Our target is Ycf54 from the coralline red algae, Corallinales, or possibly one domain of it. The site combines helical surfaces, a short stretch of strand and the C-terminal tail.

Here is the target: MKRYYFLIATTDFLFFQEPIEEILRERMRHYLSIEKSLDFCLTTNLDFLDTPSLKQIKENIVTPSAAVVSLNPKFIDWLKLRVRYGITGSFTSLSFQQQNSILLVS

And here is our starting binder, a nanobody: EVQLQESGGGLVQAGGSLRLSCAASGSISSILYAGWYRQAPGKQREVVAVIFRSGSTFYVDSVKGRFTISRDNAKNTVYLQMNSLKPEDTAVYYCNVLVSGPGYQNEWGKGTLVTVSS

In silico complex, binder last:
Amino acid sequence: MKRYYFLIATTDFLFFQEPIEEILRERMRHYLSIEKSLDFCLTTNLDFLDTPSLKQIKENIVTPSAAVVSLNPKFIDWLKLRVRYGITGSFTSLSFQQQNSILLVS
Amino acid sequence: EVQLQESGGGLVQAGGSLRLSCAASGSISSILYAGWYRQAPGKQREVVAVIFRSGSTFYVDSVKGRFTISRDNAKNTVYLQMNSLKPEDTAVYYCNVLVSGPGYQNEWGKGTLVTVSS
């Protein structure tokens, strides 16, 4: 059971309007340069919001959305400050994939 | 529904080359993001290469200079050219794509085995 942290924003924002791909690419390069396992991903699967504690967030999502998800809360906090947009939160899961999270997951 | 078909895996001697293909079919406008990932026996799945929406690429250091990811949106296909193969490249290789169409879909391939003999 691990705690995951997220930033949710619209797909238009995350995929097209902000330099999210550059941020994630450069963070991937940095982690590998210091031999740190990747601990974040970009996903369109928001099923983790299907818990009682996150239902308010789910109800506030009215447009197609995606998430940056990480095991590192400082990264998510930094990302929120950097882009000044999105909804942040956390969840626990046994089934959310992999300690060595990849940029794209189902 | 989008389906992925991987091909190009197999057995090859060290120093050899293989080209993996991942063809996406279904209601697809374009492939936005794609990547190749690998999992060796007893290991966790790891990223190998990613091609982003812009066409920019990322490679793990162990494959940089040897592997090339590319995308052909006219064919909805992603490729991994693997040159100068080493025994440590032995793994099941998976493609992952984010496609646009009626909506966005993120799909994984079923994997293709690459075995590099010494």

Numbering runs sequentially along each chain, without an antibody scheme. However plausible they look, all the structures and outcomes here are computed, not measured.

We begin in the binder's CDR3 with Leu98 to Glu, where leucine rests against target Phe15. The prediction is strongly unfavorable. No reliable pose emerges, probably because burying a charge beside an aromatic ring is costly.

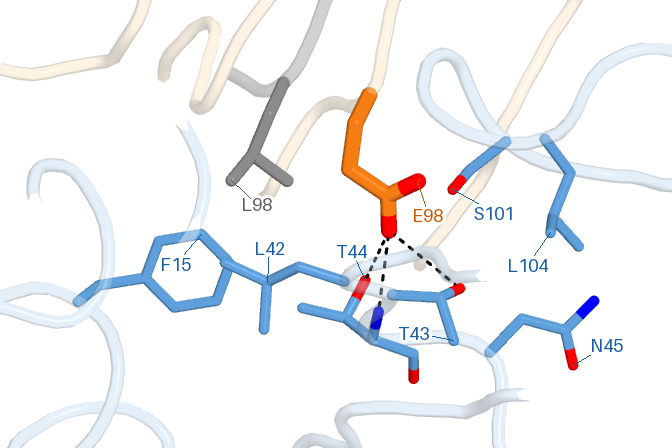
Leu98 to Glu, with the old side chain gray, the new one orange, and target residues, including Phe15, blue. Dashes in these pictures mark polar contacts in a single prediction; the description keeps to bonds found in a majority of the models.

Next is Phe52 to Glu in CDR2, where the ring touches target Glu21, Arg25 and Leu103. What this does, basically, is sharply reduce predicted binding. The pose becomes uncertain; glutamate presumably sacrifices packing and repels target Glu21.

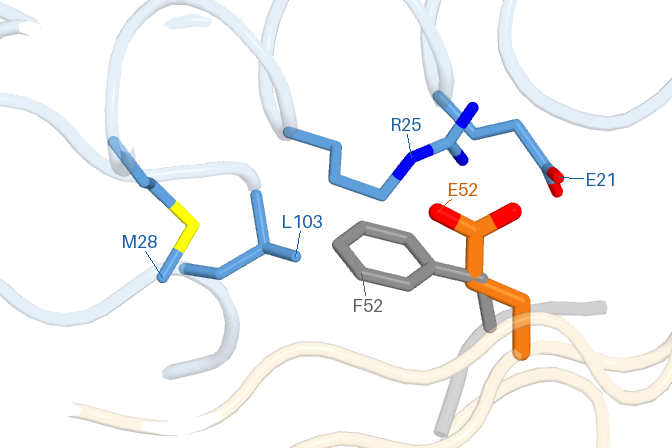
Phe52 to Glu, overlaid on the earlier pose, with target Glu21, Arg25 and Leu103.

Nearby, Ser56 to Lys replaces a serine lying against target Arg25. Versus the best design so far, this is predicted to bind better, so we keep it. Lysine still touches that arginine, and binder Leu98 gains target Ile102. Perhaps the packing outweighs having two positive charges close together.

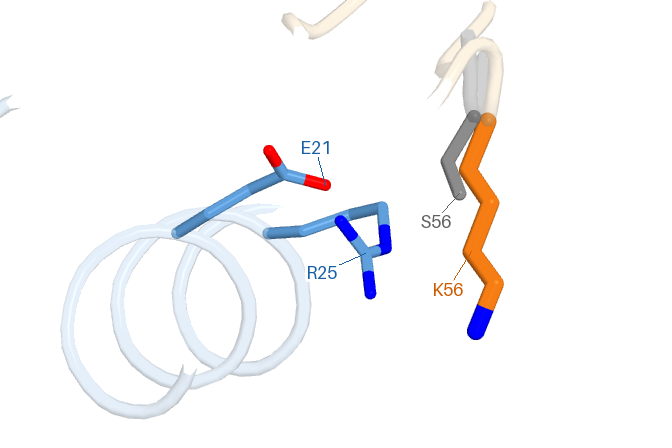
Ser56 to Lys, with target Glu21 and Arg25.

Now take Leu98 to Tyr, with the leucine touching target Phe15 and Ile102. Predicted affinity is far lower than for the best design so far. There is no dependable pose to inspect, but the larger ring may not fit.

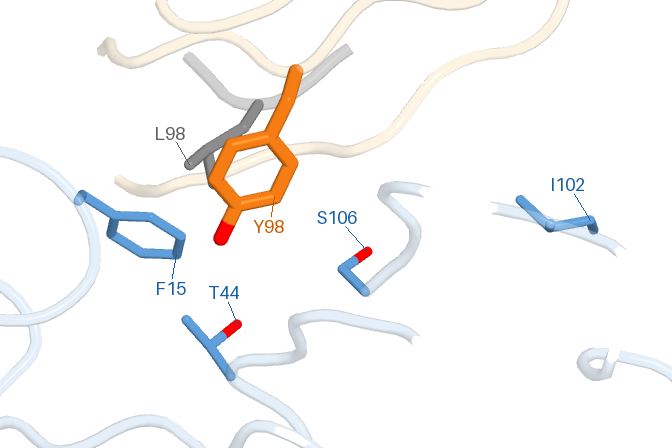
Leu98 to Tyr, with target Phe15 and Ile102.

We then pair Tyr33 to Trp, in CDR1, with Phe52 to Tyr. The first position currently touches target Ile102, the second Glu21 and Arg25. The computed verdict is much worsened binding, with no convincing pose. Crowding is possible, but we cannot separate the substitutions.

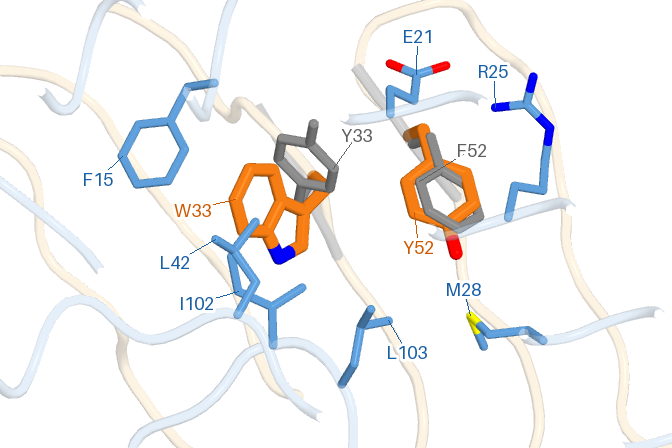
Tyr33 to Trp and Phe52 to Tyr, overlaid on the earlier pose, with target Glu21, Arg25 and Ile102.

In CDR2, Ser54 to Asp comes with Phe58 to Leu. Serine hydrogen-bonds to target Glu21, while phenylalanine covers target Met28, Arg29 and Leu32. Against the best design so far, the prediction comes back worse. The pose shifts, and leucine meets target Arg25, Met28 and Arg29. Aspartate forms a salt bridge with target Arg25 but sits near Glu18 and Glu21, whose repulsion may outweigh it.

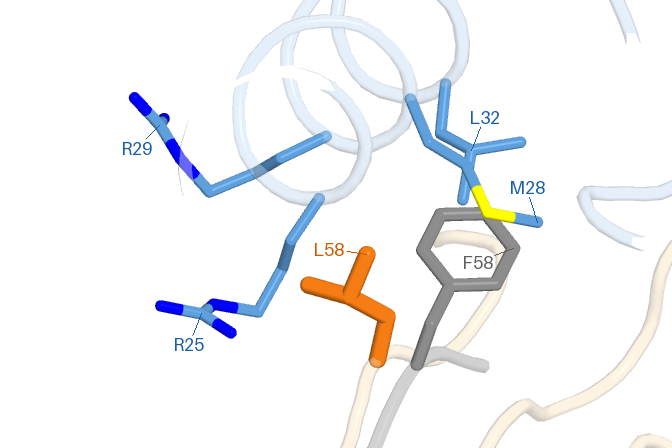
Phe58 to Leu, with target Arg25, Met28, Arg29 and Leu32.

Phe58 to Val, alone, replaces that same ring on target Met28, Arg29 and Leu32. The prediction is strongly favorable, and we carry it forward. Valine contacts target Arg25, Met28 and Arg29, while binder Val47 and Val50 gain target Leu32 and Met28, respectively. A compact side chain probably lets its neighbors settle against the helix.

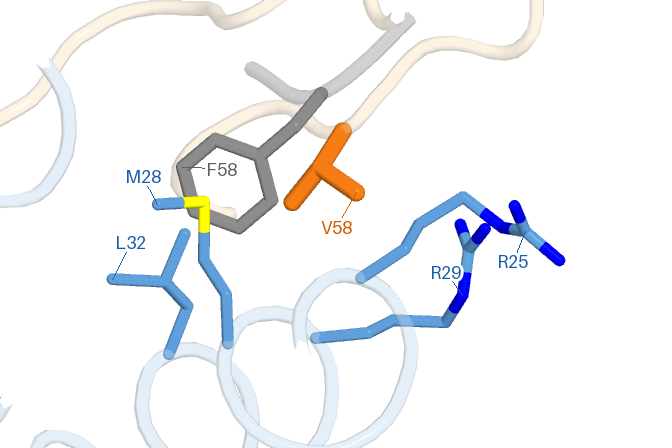
Phe58 to Val, with target Arg25, Met28, Arg29 and Leu32.

Arg53 to Gly removes a CDR2 side chain that leans on target Phe16, at a position hydrogen-bonded to the backbone of target Phe15 and Phe16. What this does is reduce predicted binding. Glycine makes a backbone hydrogen bond to target Glu21, but presumably cannot replace arginine's reach.

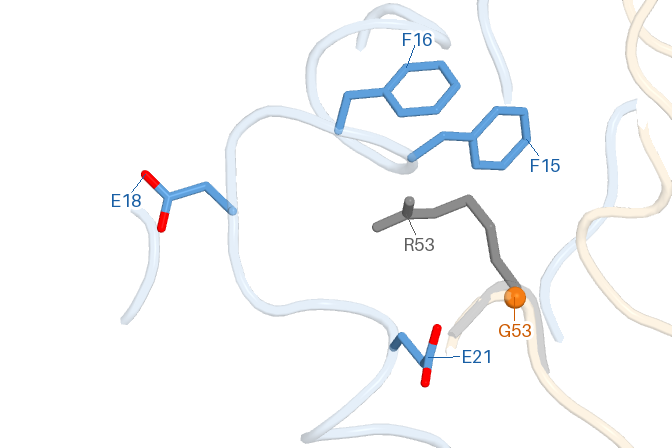
Arg53 to Gly, with target Phe15, Phe16 and Glu21.

Next door, Ser54 to Asn changes a residue that bonds to target Glu21 through both backbone and side chain. Versus the best design so far, it is expected to bind far worse. Only the backbone bond survives, and binder Thr57 loses its bond to target Arg29. Although binder Arg53 gains a salt bridge to target Glu21, serine's short hydroxyl seems hard to replace.

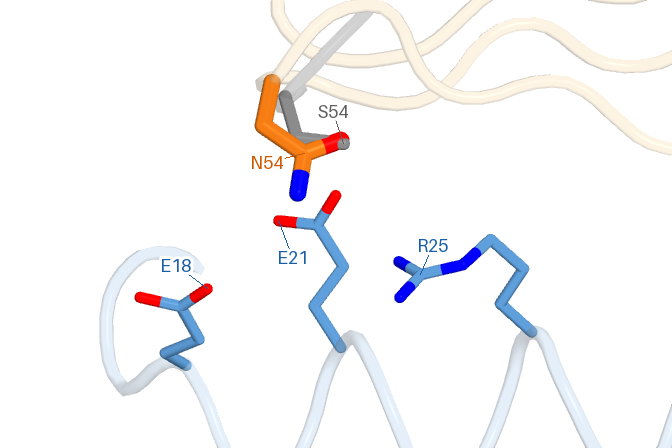
Ser54 to Asn, with target Glu18, Glu21 and Arg25.

In CDR3, Asn106 to Arg replaces a residue touching target Ser101. Modelled affinity is lower. Arginine reaches target Leu104 and Val105, but the pose moves, and binder Tyr33 and Trp108 lose contacts with the tail. Accommodating the long, charged chain may cost more than it returns.

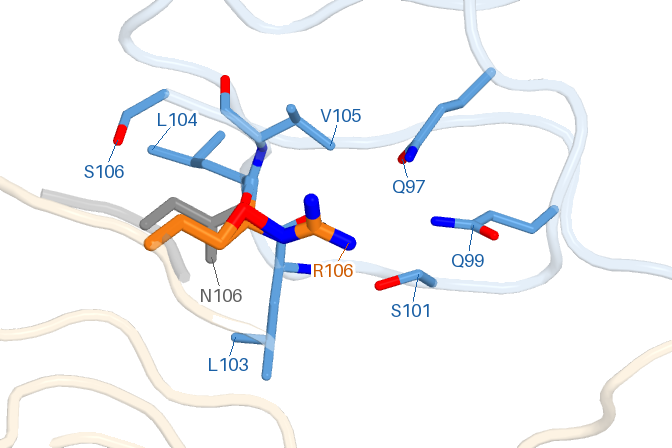
Asn106 to Arg, with target Ser101, Leu104 and Val105.

Now Tyr33 to Trp is paired with Tyr59 to Ile. The first tyrosine touches target Ile102; the second, in CDR2, only grazes target Leu32. The computed verdict is roughly steady binding, so neither is kept. Tryptophan spreads across target Glu21, Leu24, Leu42 and Ile102, while isoleucine makes no lasting contact. Tryptophan thus looks tolerable, which casts suspicion on Phe52 to Tyr in the earlier pair, though the background differs.

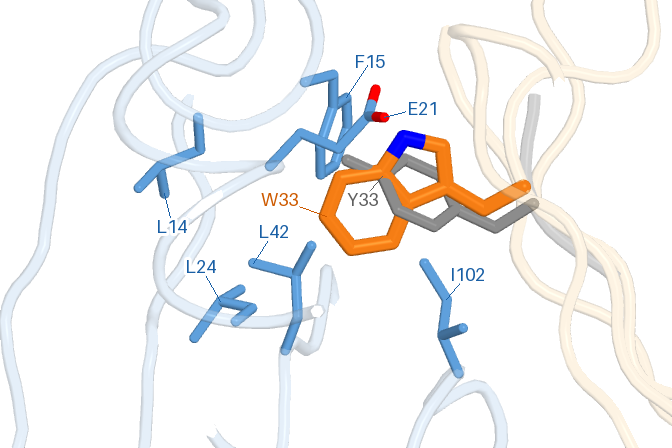
Tyr33 to Trp, with target Glu21, Leu24, Leu42 and Ile102.

Another variant combines Tyr33 to Asp with Tyr104 to Trp. The former position touches target Ile102, and the latter, in CDR3, lies on target Thr11, Phe15 and Phe16. The prediction comes back far worse, without a trustworthy pose. A charge on a nonpolar surface, an oversized ring, or both could be responsible.

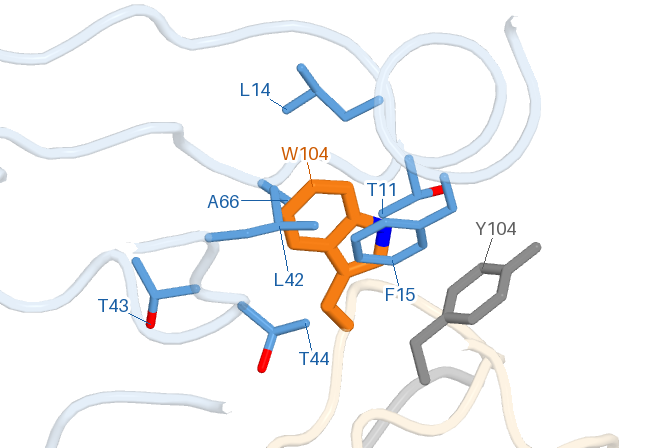
Tyr104 to Trp, overlaid on the earlier pose, with target Thr11 and Phe15.

Consider Gly35 to Trp with Ser54 to His. The CDR1 glycine has no regular partner, while serine bonds to target Glu21. The prediction is strongly unfavorable. In a shifted pose, tryptophan meets target Leu104 and Val105, and histidine bonds to target Glu18 instead. Losing serine's bonds may matter, as may the added bulk.

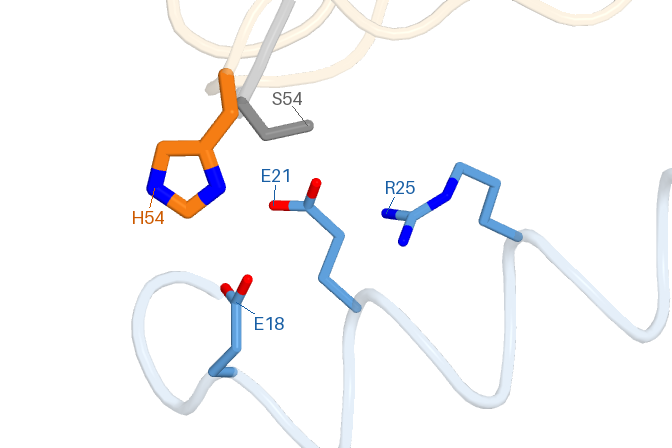
Ser54 to His, with target Glu18, Glu21 and Arg25.

Asn96 to Leu changes a CDR3 residue that touches target Ile102 and hydrogen-bonds to its backbone. Basically, this leaves predicted binding as it was, and asparagine stays. Leucine merely brushes target Ile102 and Leu103, but new bonds from binder Asn106 to target Thr44 may compensate.

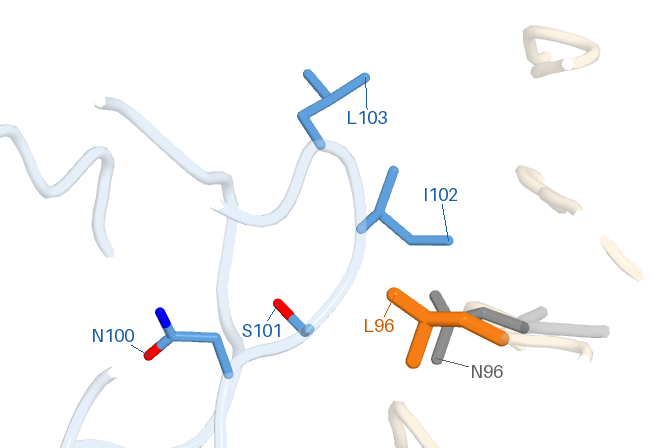
Asn96 to Leu, with target Ile102 and Leu103.

Next come Leu32 to Trp and Val58 to Gly. The binder's CDR1 leucine touches target Phe16, and its valine touches target Arg25, Met28 and Arg29. Versus the best design so far, this is predicted to bind far worse, and the pose is unresolved. Glycine may strip away useful packing, or tryptophan may crowd its surroundings.

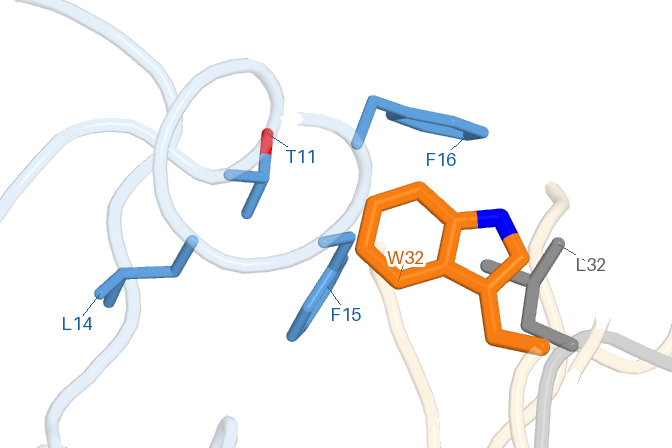
Leu32 to Trp, overlaid on the earlier pose, with target Phe15 and Phe16.

We turn to Ile28 to Val with Asn106 to Ile. The CDR1 isoleucine has no consistent contact, while asparagine touches target Ser101. Predicted affinity is higher, and both substitutions are carried forward. Binder Val28 still lacks a partner, but binder Ile106 spans target Thr43, Thr44, Leu104, Val105 and Ser106. Framework Tyr37 also gains a hydrogen bond to the backbone of target Leu103. Nonpolar packing between strand and tail is a plausible explanation, though neither substitution is tested alone.

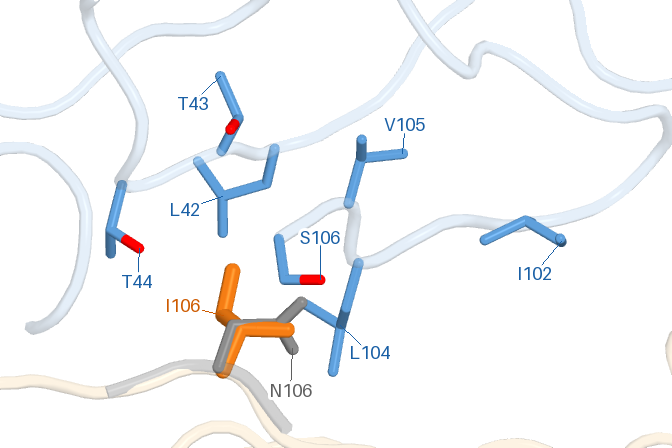
Asn106 to Ile, with target Thr43, Thr44, Leu104, Val105 and Ser106.

Tyr104 to Leu with Ile106 to Ser changes that isoleucine and the ring on target Thr11, Phe15 and Phe16. Against the best design so far, the prediction is worse. Leucine keeps the ring's partners and adds target Thr44, while serine trades isoleucine's packing for a bond to the backbone of target Asn100. That trade may be costly, though losing the ring could matter too.

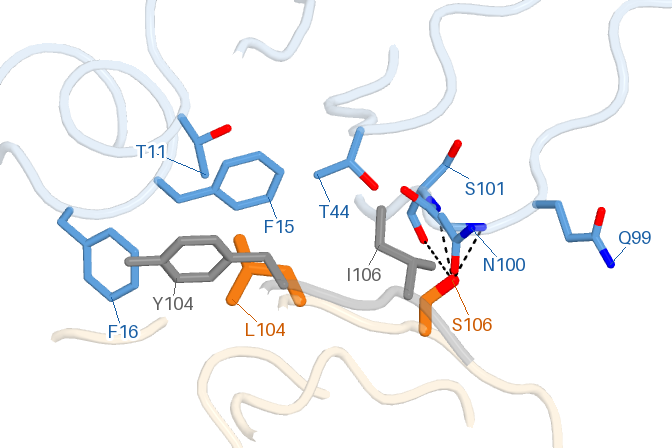
Tyr104 to Leu and Ile106 to Ser, with target Phe15, Phe16, Thr44 and Asn100.

Leu32 to Phe revisits the binder's contact with target Phe16. The computed verdict is essentially steady binding, so leucine stays. Phenylalanine touches both target Phe15 and Phe16, but the extra contact apparently adds little.

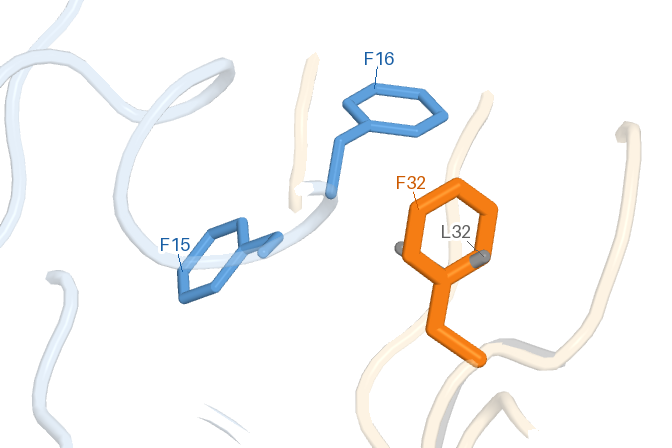
Leu32 to Phe, with target Phe15 and Phe16.

The best design overall therefore carries Ile28 to Val, Ser56 to Lys, Phe58 to Val and Asn106 to Ile. It is predicted to bind far better than the start, with a confidently modelled interface.

Here is its sequence: EVQLQESGGGLVQAGGSLRLSCAASGSVSSILYAGWYRQAPGKQREVVAVIFRSGKTVYVDSVKGRFTISRDNAKNTVYLQMNSLKPEDTAVYYCNVLVSGPGYQIEWGKGTLVTVSS

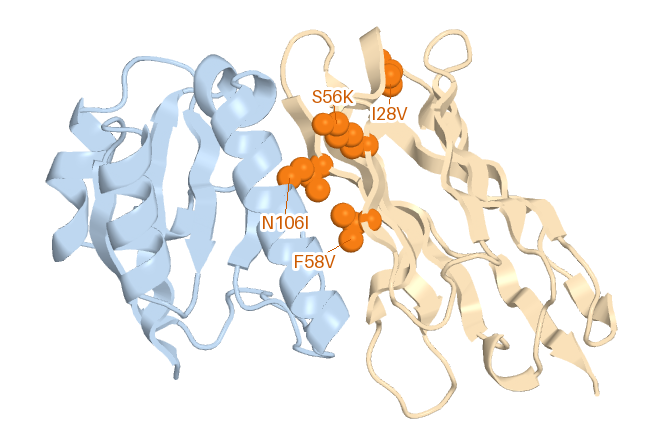
The final complex, with the target pale blue, the binder pale orange and the substituted side chains as orange spheres.

So what does this target want? The predictions favor keeping binder Leu98 and Tyr104 against target Phe15, with Arg53 and either leucine or phenylalanine at binder position 32 beside target Phe16. Around target Glu21, they favor the binder's Phe52 ring and small, hydrogen-bonding Ser54. Further along that helix, they prefer binder Lys56 and, most strongly, compact, nonpolar Val58. Between the target's strand and tail, they appear to favor a branched hydrophobic residue, binder Ile106, although that evidence comes from paired substitutions.

They disfavor glutamate at binder positions 52 and 98, tyrosine at 98, glycine at 53, arginine at 106, and every tested variant that replaces Ser54. Extra contacts alone are no guarantee: the predictions seem to reward side chains that fit while leaving their neighbors well seated.